The target was the Carrier domain-containing protein from Streptomyces.

Target sequence: MTPPQSLDDDAGDIMATQLAQAWHMTFGTPPDESSNFYEAGGQSIDAARMASAAAQSLPQVEDLDAHLMTSLLNEERWADVVRSGREFIAQSPRDPDLGTAG

Starting minibinder sequence: SSEEEEAAAAAAIAERIIELIEIIERFVKYNGIKIDPRKIENAREAAEAGELLEALDLLEEIVEEVVKKTKKPKPVKKIFFKDIKELREEAQ

Structure prediction before any mutation:
Amino acid sequence: MTPPQSLDDDAGDIMATQLAQAWHMTFGTPPDESSNFYEAGGQSIDAARMASAAAQSLPQVEDLDAHLMTSLLNEERWADVVRSGREFIAQSPRDPDLGTAG
Amino acid sequence: SSEEEEAAAAAAIAERIIELIEIIERFVKYNGIKIDPRKIENAREAAEAGELLEALDLLEEIVEEVVKKTKKPKPVKKIFFKDIKELREEAQ
């Protein structure tokens, strides 16, 4: 009996990777832990597009796009955006047997 | 610039204003912030009519209310007012 902790870690890793790729496409450079969305020149449409792009890989996580958009707008550091996204995914209700396959 | 270039630029700005309205709608919905939908509709109608400065004035009023009602007002204020300021500069 393997607990589904690794499934939440995988979803968090997917979210972080996709959001970092969206950041790179948006700003021309990858984020580091201290990257700040406003200081990088982010506009609210950038936050919406980046959040939507990352959330597309995890359609089973309801409201992930709205959460990530809000985090990009609110958090001062990339590390905090990622941490907030991972916490949101971990708190999302799911059955371990249904989390990835249906 | 030519009249065609000016019309295309205005239409592009209107589209960006409408996108900002949609972003604000998503933000307030997710964060449980109550905004009069009539105010939002008026801003959208102005943008659709090509009344860019009027739409931005209405949006600024909406953003002031959002900032007053949001949990973390400073980052929200900085980004949304920056969005409006940049659009206003392009529209003028």

All structures and binding effects described here were computed, and none was measured.

Incorporating F80->S, in helix 4 of the binder, was predicted to reduce affinity, so the starting design was kept. The phenylalanine had rested against the target's S44, which serine hardly reached. New contacts elsewhere, from binder R26 to target D65 and from binder I79 to target Q43, did not compensate. The position probably needed more hydrophobic bulk than a small polar side chain could supply.

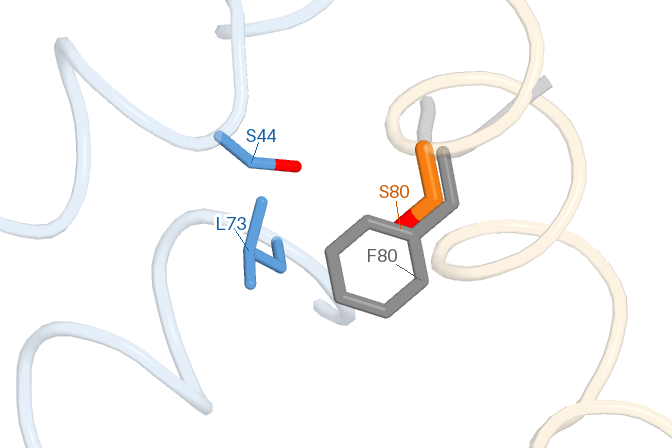
F80->S beside target S44 and L73, with the old side chain in gray, the new one in orange and the target's residues in blue. The close-ups each come from a single predicted structure, whose polar contacts are dashed; a bond that most other predictions lack is treated as absent in the text.

As a result of I23->V, in binder helix 1, predicted affinity increased, and this mutant became the best design so far. Isoleucine had lain against the target's S44, I45 and A48. Valine, one carbon smaller, kept S44 and I45 but gave up A48. The smaller branched side chain may have fitted more comfortably against this target helix.

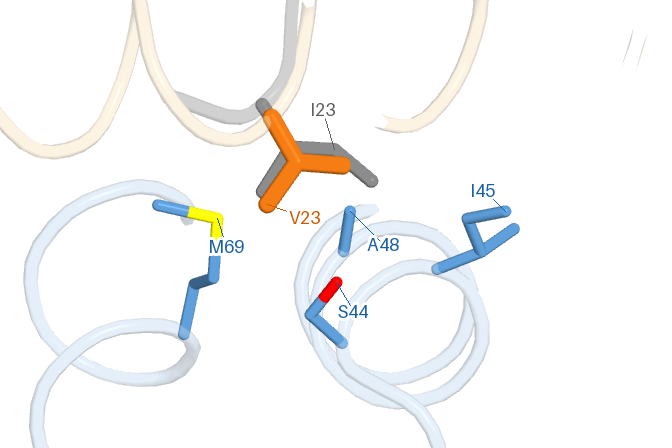
I23->V with target S44, I45, A48 and M69.

Next came P73->K, in the binder loop before helix 4: modelled binding worsened, and proline stayed. Neither residue made a lasting contact with the target, but others shifted. Binder K74 met target N74 and binder V76 met target L73, while binder N31 lost its hydrogen bond to target T70 and binder K72 lost target N74 and E75. Proline's rigidity may have helped to position the loop.

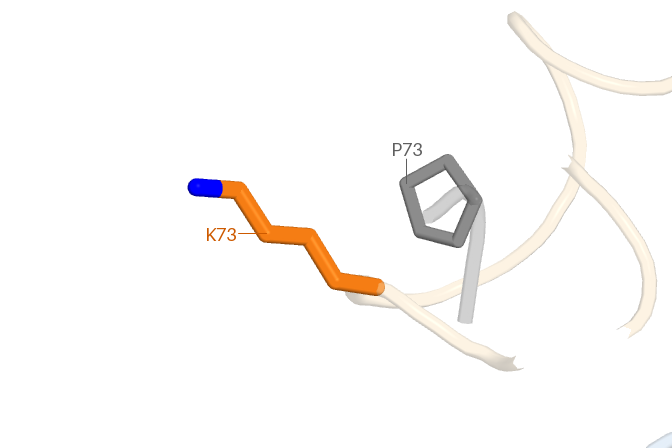
P73->K, with the old binder laid onto the new pose and no target residue near enough to draw.

By the model's reckoning, the F27->V mutant was a far weaker binder than the best design so far. From helix 1, the aromatic ring had pressed against the target's L73, whereas valine only grazed that leucine and the nearby M69. This hydrophobic patch apparently required a side chain with longer reach.

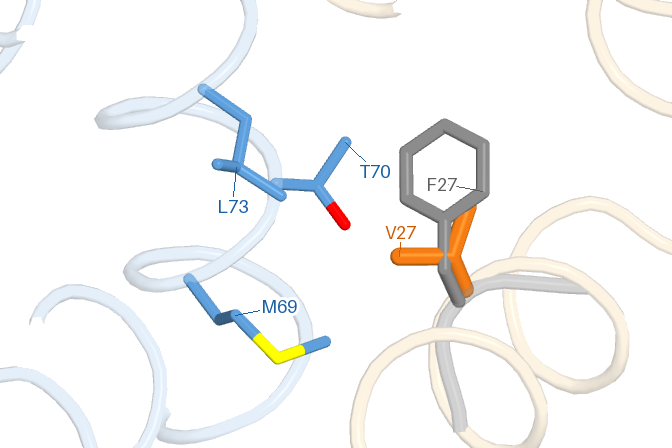
F27->V with target M69, T70 and L73.

When D83->T, in binder helix 4, was set against the best design so far, the predicted advantage lay heavily with aspartate. Both residues hydrogen-bonded to the backbone and side chain of the target's S44, so the contacts did not explain the loss. One possibility was charge: S44 sat at the start of a target helix, where exposed backbone NH groups generally favor a carboxylate.

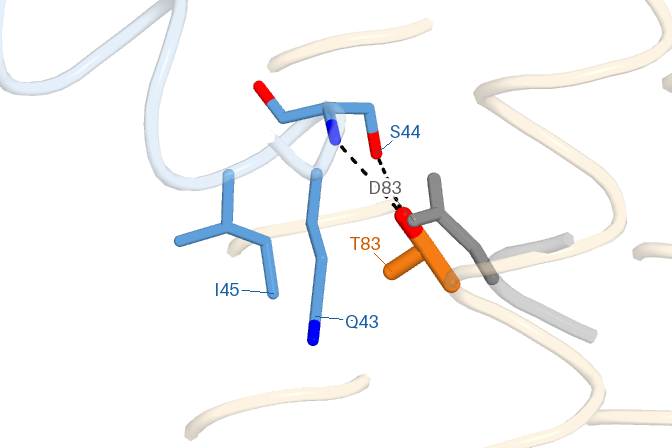
D83->T with target Q43, S44 and I45.

Incorporating K82->R, also in helix 4, was predicted to boost affinity, and the mutation was carried forward with V23. Lysine had hydrogen-bonded to the backbone of the target's G42. Arginine kept that bond, added one to the backbone of target Y38, and lay against Y38 and G41. Its broad, flat guanidinium group was probably better at bridging backbone carbonyls than lysine's compact amine.

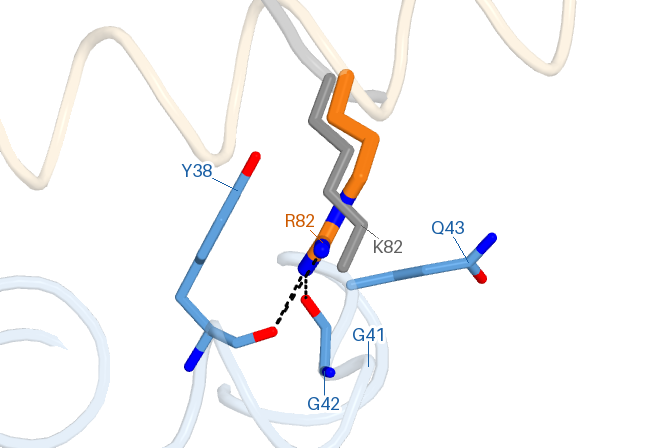
K82->R with target Y38, G41, G42 and Q43.

After E19->Q, in binder helix 1, computed affinity held about level, and glutamate was retained. It had leaned on the target's I45 and formed a salt bridge with R49, while neutral glutamine merely brushed I45. The salt bridge therefore seemed to contribute little, as is common for ion pairs that compete with water.

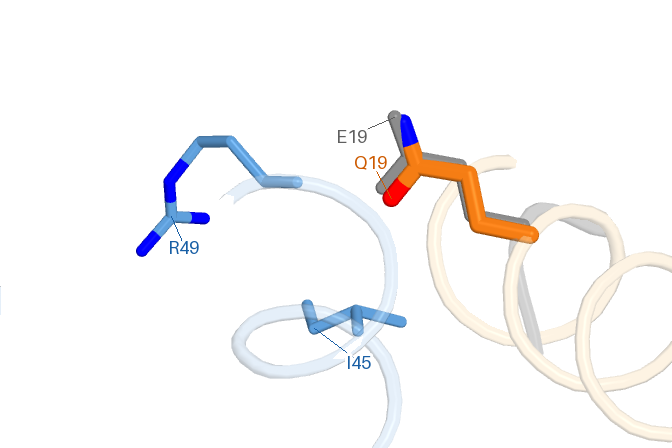
E19->Q with target I45 and R49.

The mutation examined next was E19->F: predicted binding worsened, and it was dropped. Phenylalanine preserved the contact with target I45 but lost the salt bridge to R49. Since glutamine had given up that bridge without evident cost, the likelier problem was a bulky nonpolar ring in a place suited to a flexible polar side chain.

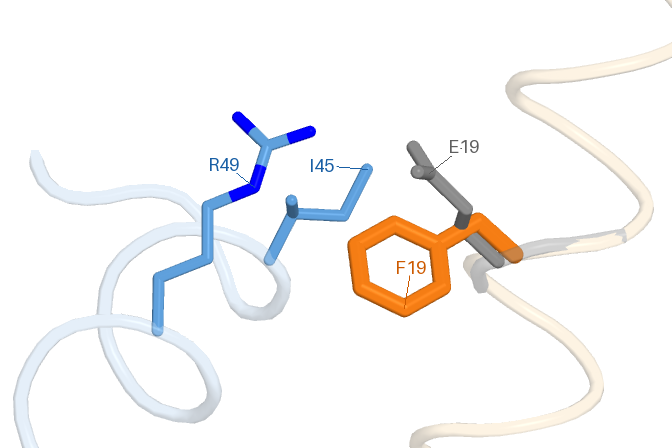
E19->F with target I45 and R49.

The model judged the D83->Y mutant a far weaker binder than the best design so far. Tyrosine lay against the target's Q43 and I45, but aspartate's hydrogen bonds to target S44 were gone. Contact from a large ring was apparently no substitute for a small charged group at the start of that helix.

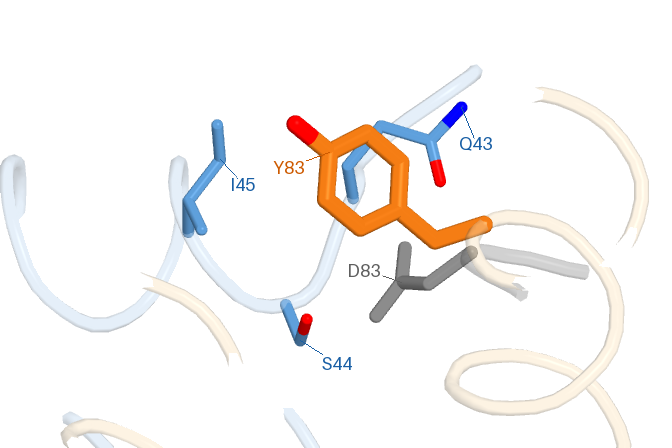
D83->Y with target Q43, S44 and I45.

R82->P versus the best design so far gave a large predicted advantage to the existing design. Arginine's contacts with target Y38, G41 and G42 vanished, and proline made no consistent ones of its own. Binder I79 also lost target Y38, and binder K72 lost its salt bridge to target E75. Proline cannot donate hydrogen bonds, and it may have distorted helix 4 as well.

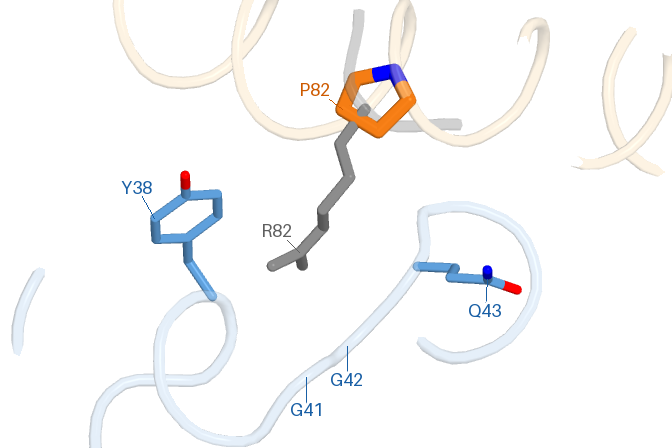
R82->P with target Y38, G41, G42 and Q43.

Introducing P75->Q, at the start of binder helix 4, was predicted to raise affinity, and Q75 joined V23 and R82 in the best design so far. Proline had simply rested on the target's N74. Glutamine hydrogen-bonded to target N36 and to the backbone of L72, L73 and E75, while nestling against Y38 and L73. Nearby, binder K74 gained a salt bridge to target E76 and binder V76 a backbone-to-backbone hydrogen bond with target L73, although binder Y30 lost target D63. The amide, both donor and acceptor, probably tied this end of the helix to the target.

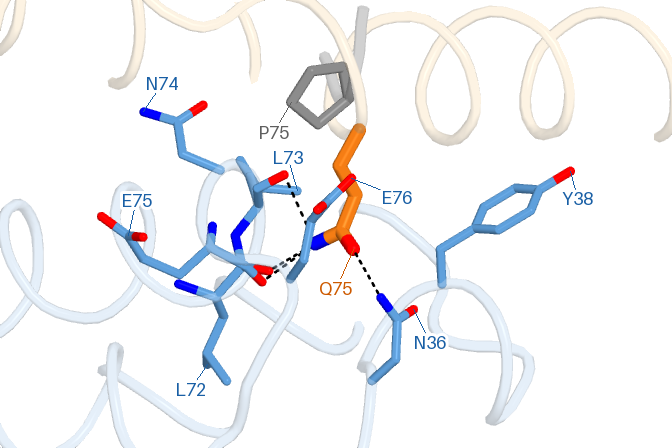
P75->Q with target N36, Y38 and L72 through E76.

With R26->T, in binder helix 1, modelled affinity stayed about the same, and arginine remained. It had formed a salt bridge with the target's D65 and lain along M69. Threonine touched target A66 and M69 instead, and binder F27 gained contact with target N74. The new packing may have offset the lost ion pair.

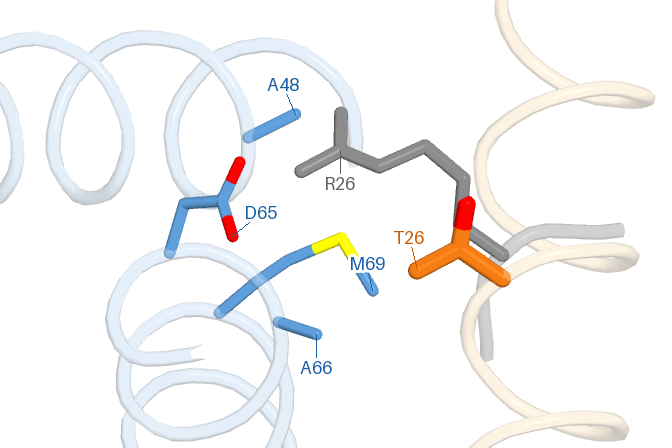
R26->T with target A48, D65, A66 and M69.

It was then the turn of R26->V: predicted binding held, and the mutation was not adopted. Valine likewise gave up target D65 and met A66 and M69. Binder F27 again reached target N74, while binder N31 lost its hydrogen bond to target T70. Charged, polar and nonpolar residues had fared alike, suggesting a tolerant position.

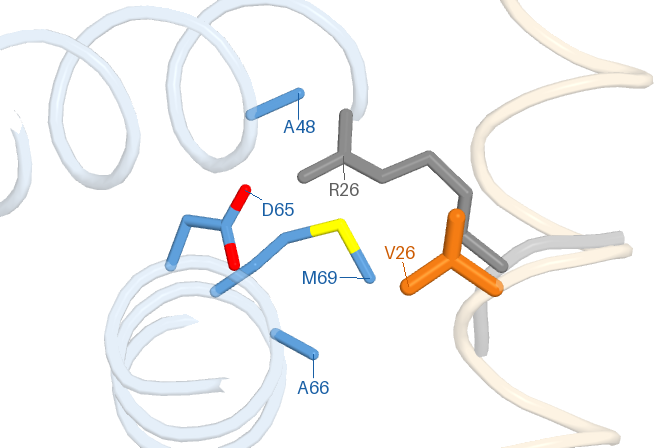
R26->V with target A48, D65, A66 and M69.

By the model's estimate, the Q75->R mutant bound far more weakly than the best design so far. Arginine hydrogen-bonded to the backbone of the target's N74, lay along N74, E75 and E76, and formed a salt bridge with E76. However, glutamine's hydrogen-bond network disappeared, as did the salt bridge from binder K74 to target E76 and the backbone bond from binder V76 to target L73. Arginine was probably too long for the site that glutamine had filled.

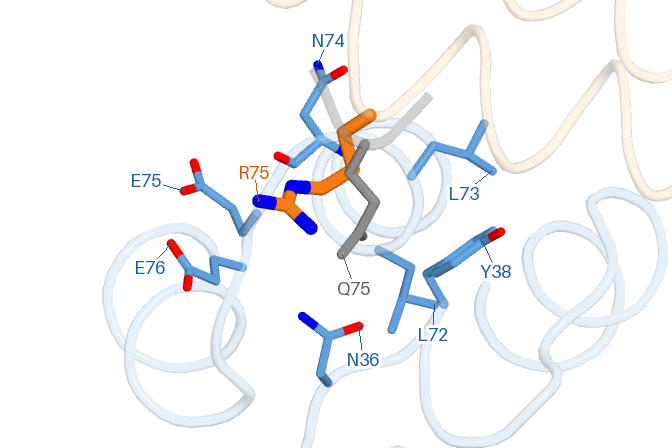
Q75->R with target N36, Y38 and L72 through E76.

Comparing Y30->F, in binder helix 1, with the best design so far gave a near tie in predicted binding, so tyrosine stayed. Removing the hydroxyl cost the hydrogen bond to the target's H67. The ring kept target A66 and H67 and exchanged T70 for D63 and F88, while binder F27 picked up target N74. The hydroxyl thus appeared dispensable.

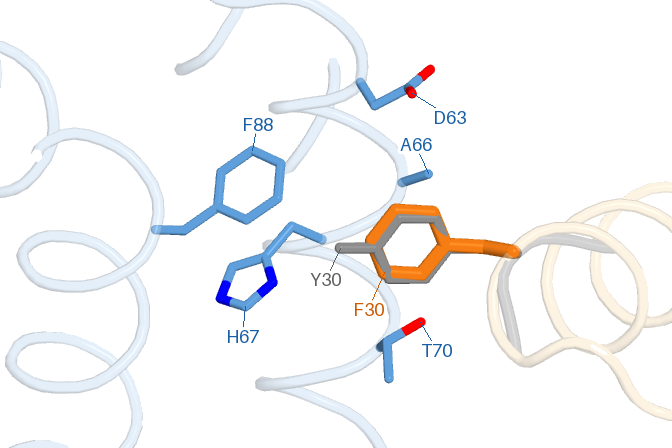
Y30->F with target D63, A66, H67, T70 and F88.

Incorporating K74->H, in the binder loop, was predicted to leave affinity essentially unaltered, and lysine was kept. Its packing and salt bridge with the target's E76 gave way to a hydrogen bond from histidine to the same residue. Either polar interaction seemed adequate.

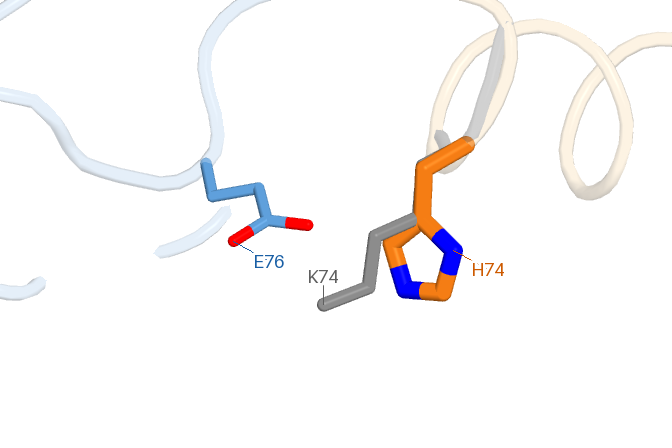
K74->H with target E76.

Following K72->E, in the same loop, computed affinity held, and the best design so far was unchanged. The charge reversal removed a salt bridge to the target's E75, but the new residue's backbone hydrogen-bonded to target N74. Binder K74 also engaged N74, losing its salt bridge to target E76. Binder Y30 traded target T70 for D63, and binder Q75 lost target Y38. The loop seemed able to find alternative contacts of similar worth.

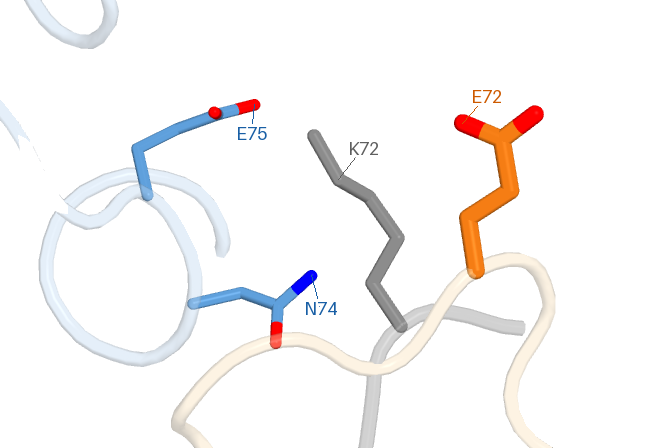
K72->E with target N74 and E75.

Next was D83->I: modelled binding worsened, and aspartate stayed. Isoleucine sat against the target's Q43 and S44 without aspartate's hydrogen bonds. Binder V23 lost target I45 and binder F80 lost target L73, though binder F27 gained target N74. This again pointed to a need for the carboxylate, but the contacts did not explain why isoleucine cost less than threonine.

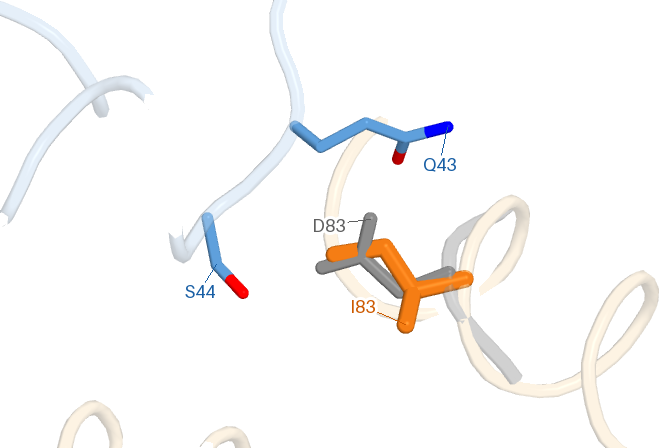
D83->I with target Q43 and S44.

The model rated the F80->M mutant about as good a binder as the best design so far, and phenylalanine was retained. The ring had pressed on the target's S44 and L73, which methionine only skimmed. Serine had also made little contact yet had fared worse, so hydrophobic bulk, perhaps supporting the binder's own core, seemed to matter more than close contact with the target.

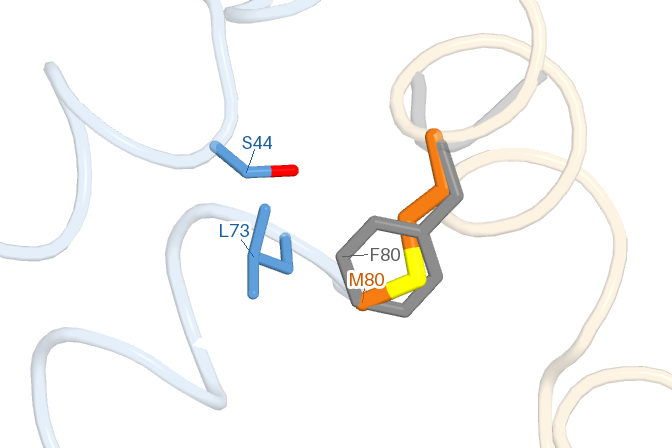
F80->M with target S44 and L73.

The best design overall carried I23->V/P75->Q/K82->R. It was predicted to bind far better than the starting design, and its interface was modelled with confidence.

Final sequence: SSEEEEAAAAAAIAERIIELIEVIERFVKYNGIKIDPRKIENAREAAEAGELLEALDLLEEIVEEVVKKTKKPKQVKKIFFRDIKELREEAQ

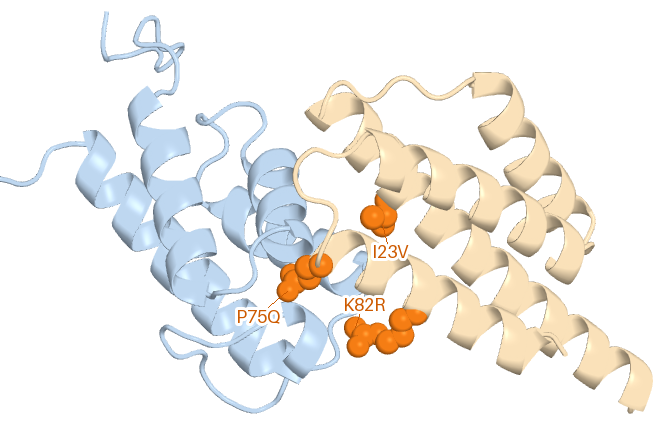
The whole final complex, with the target in pale blue, the binder in pale orange and the side chains that differ from the start as orange spheres.

Taken together, the predictions favored a binder whose helix 4 made well-placed hydrogen bonds to the target's backbone. That meant glutamine at 75 for target L72, L73 and E75, along with N36; arginine at 82 for target Y38 and G42; and aspartate at 83 for target S44. Hydrophobic size mattered too: the model preferred compact valine at binder position 23 against target S44 and I45, a large ring at 27 against target L73, and phenylalanine or methionine at 80.

The salt bridges from binder positions 19, 26, 72 and 74, and the hydroxyl at 30, could each be given up with little predicted effect. The changes to avoid in the binder, according to the predictions, were small side chains at 27 or 80, phenylalanine at 19, lysine in place of the loop proline at 73, arginine at 75, proline at 82, and loss of the carboxylate at 83, even when its hydrogen bonds appeared to survive.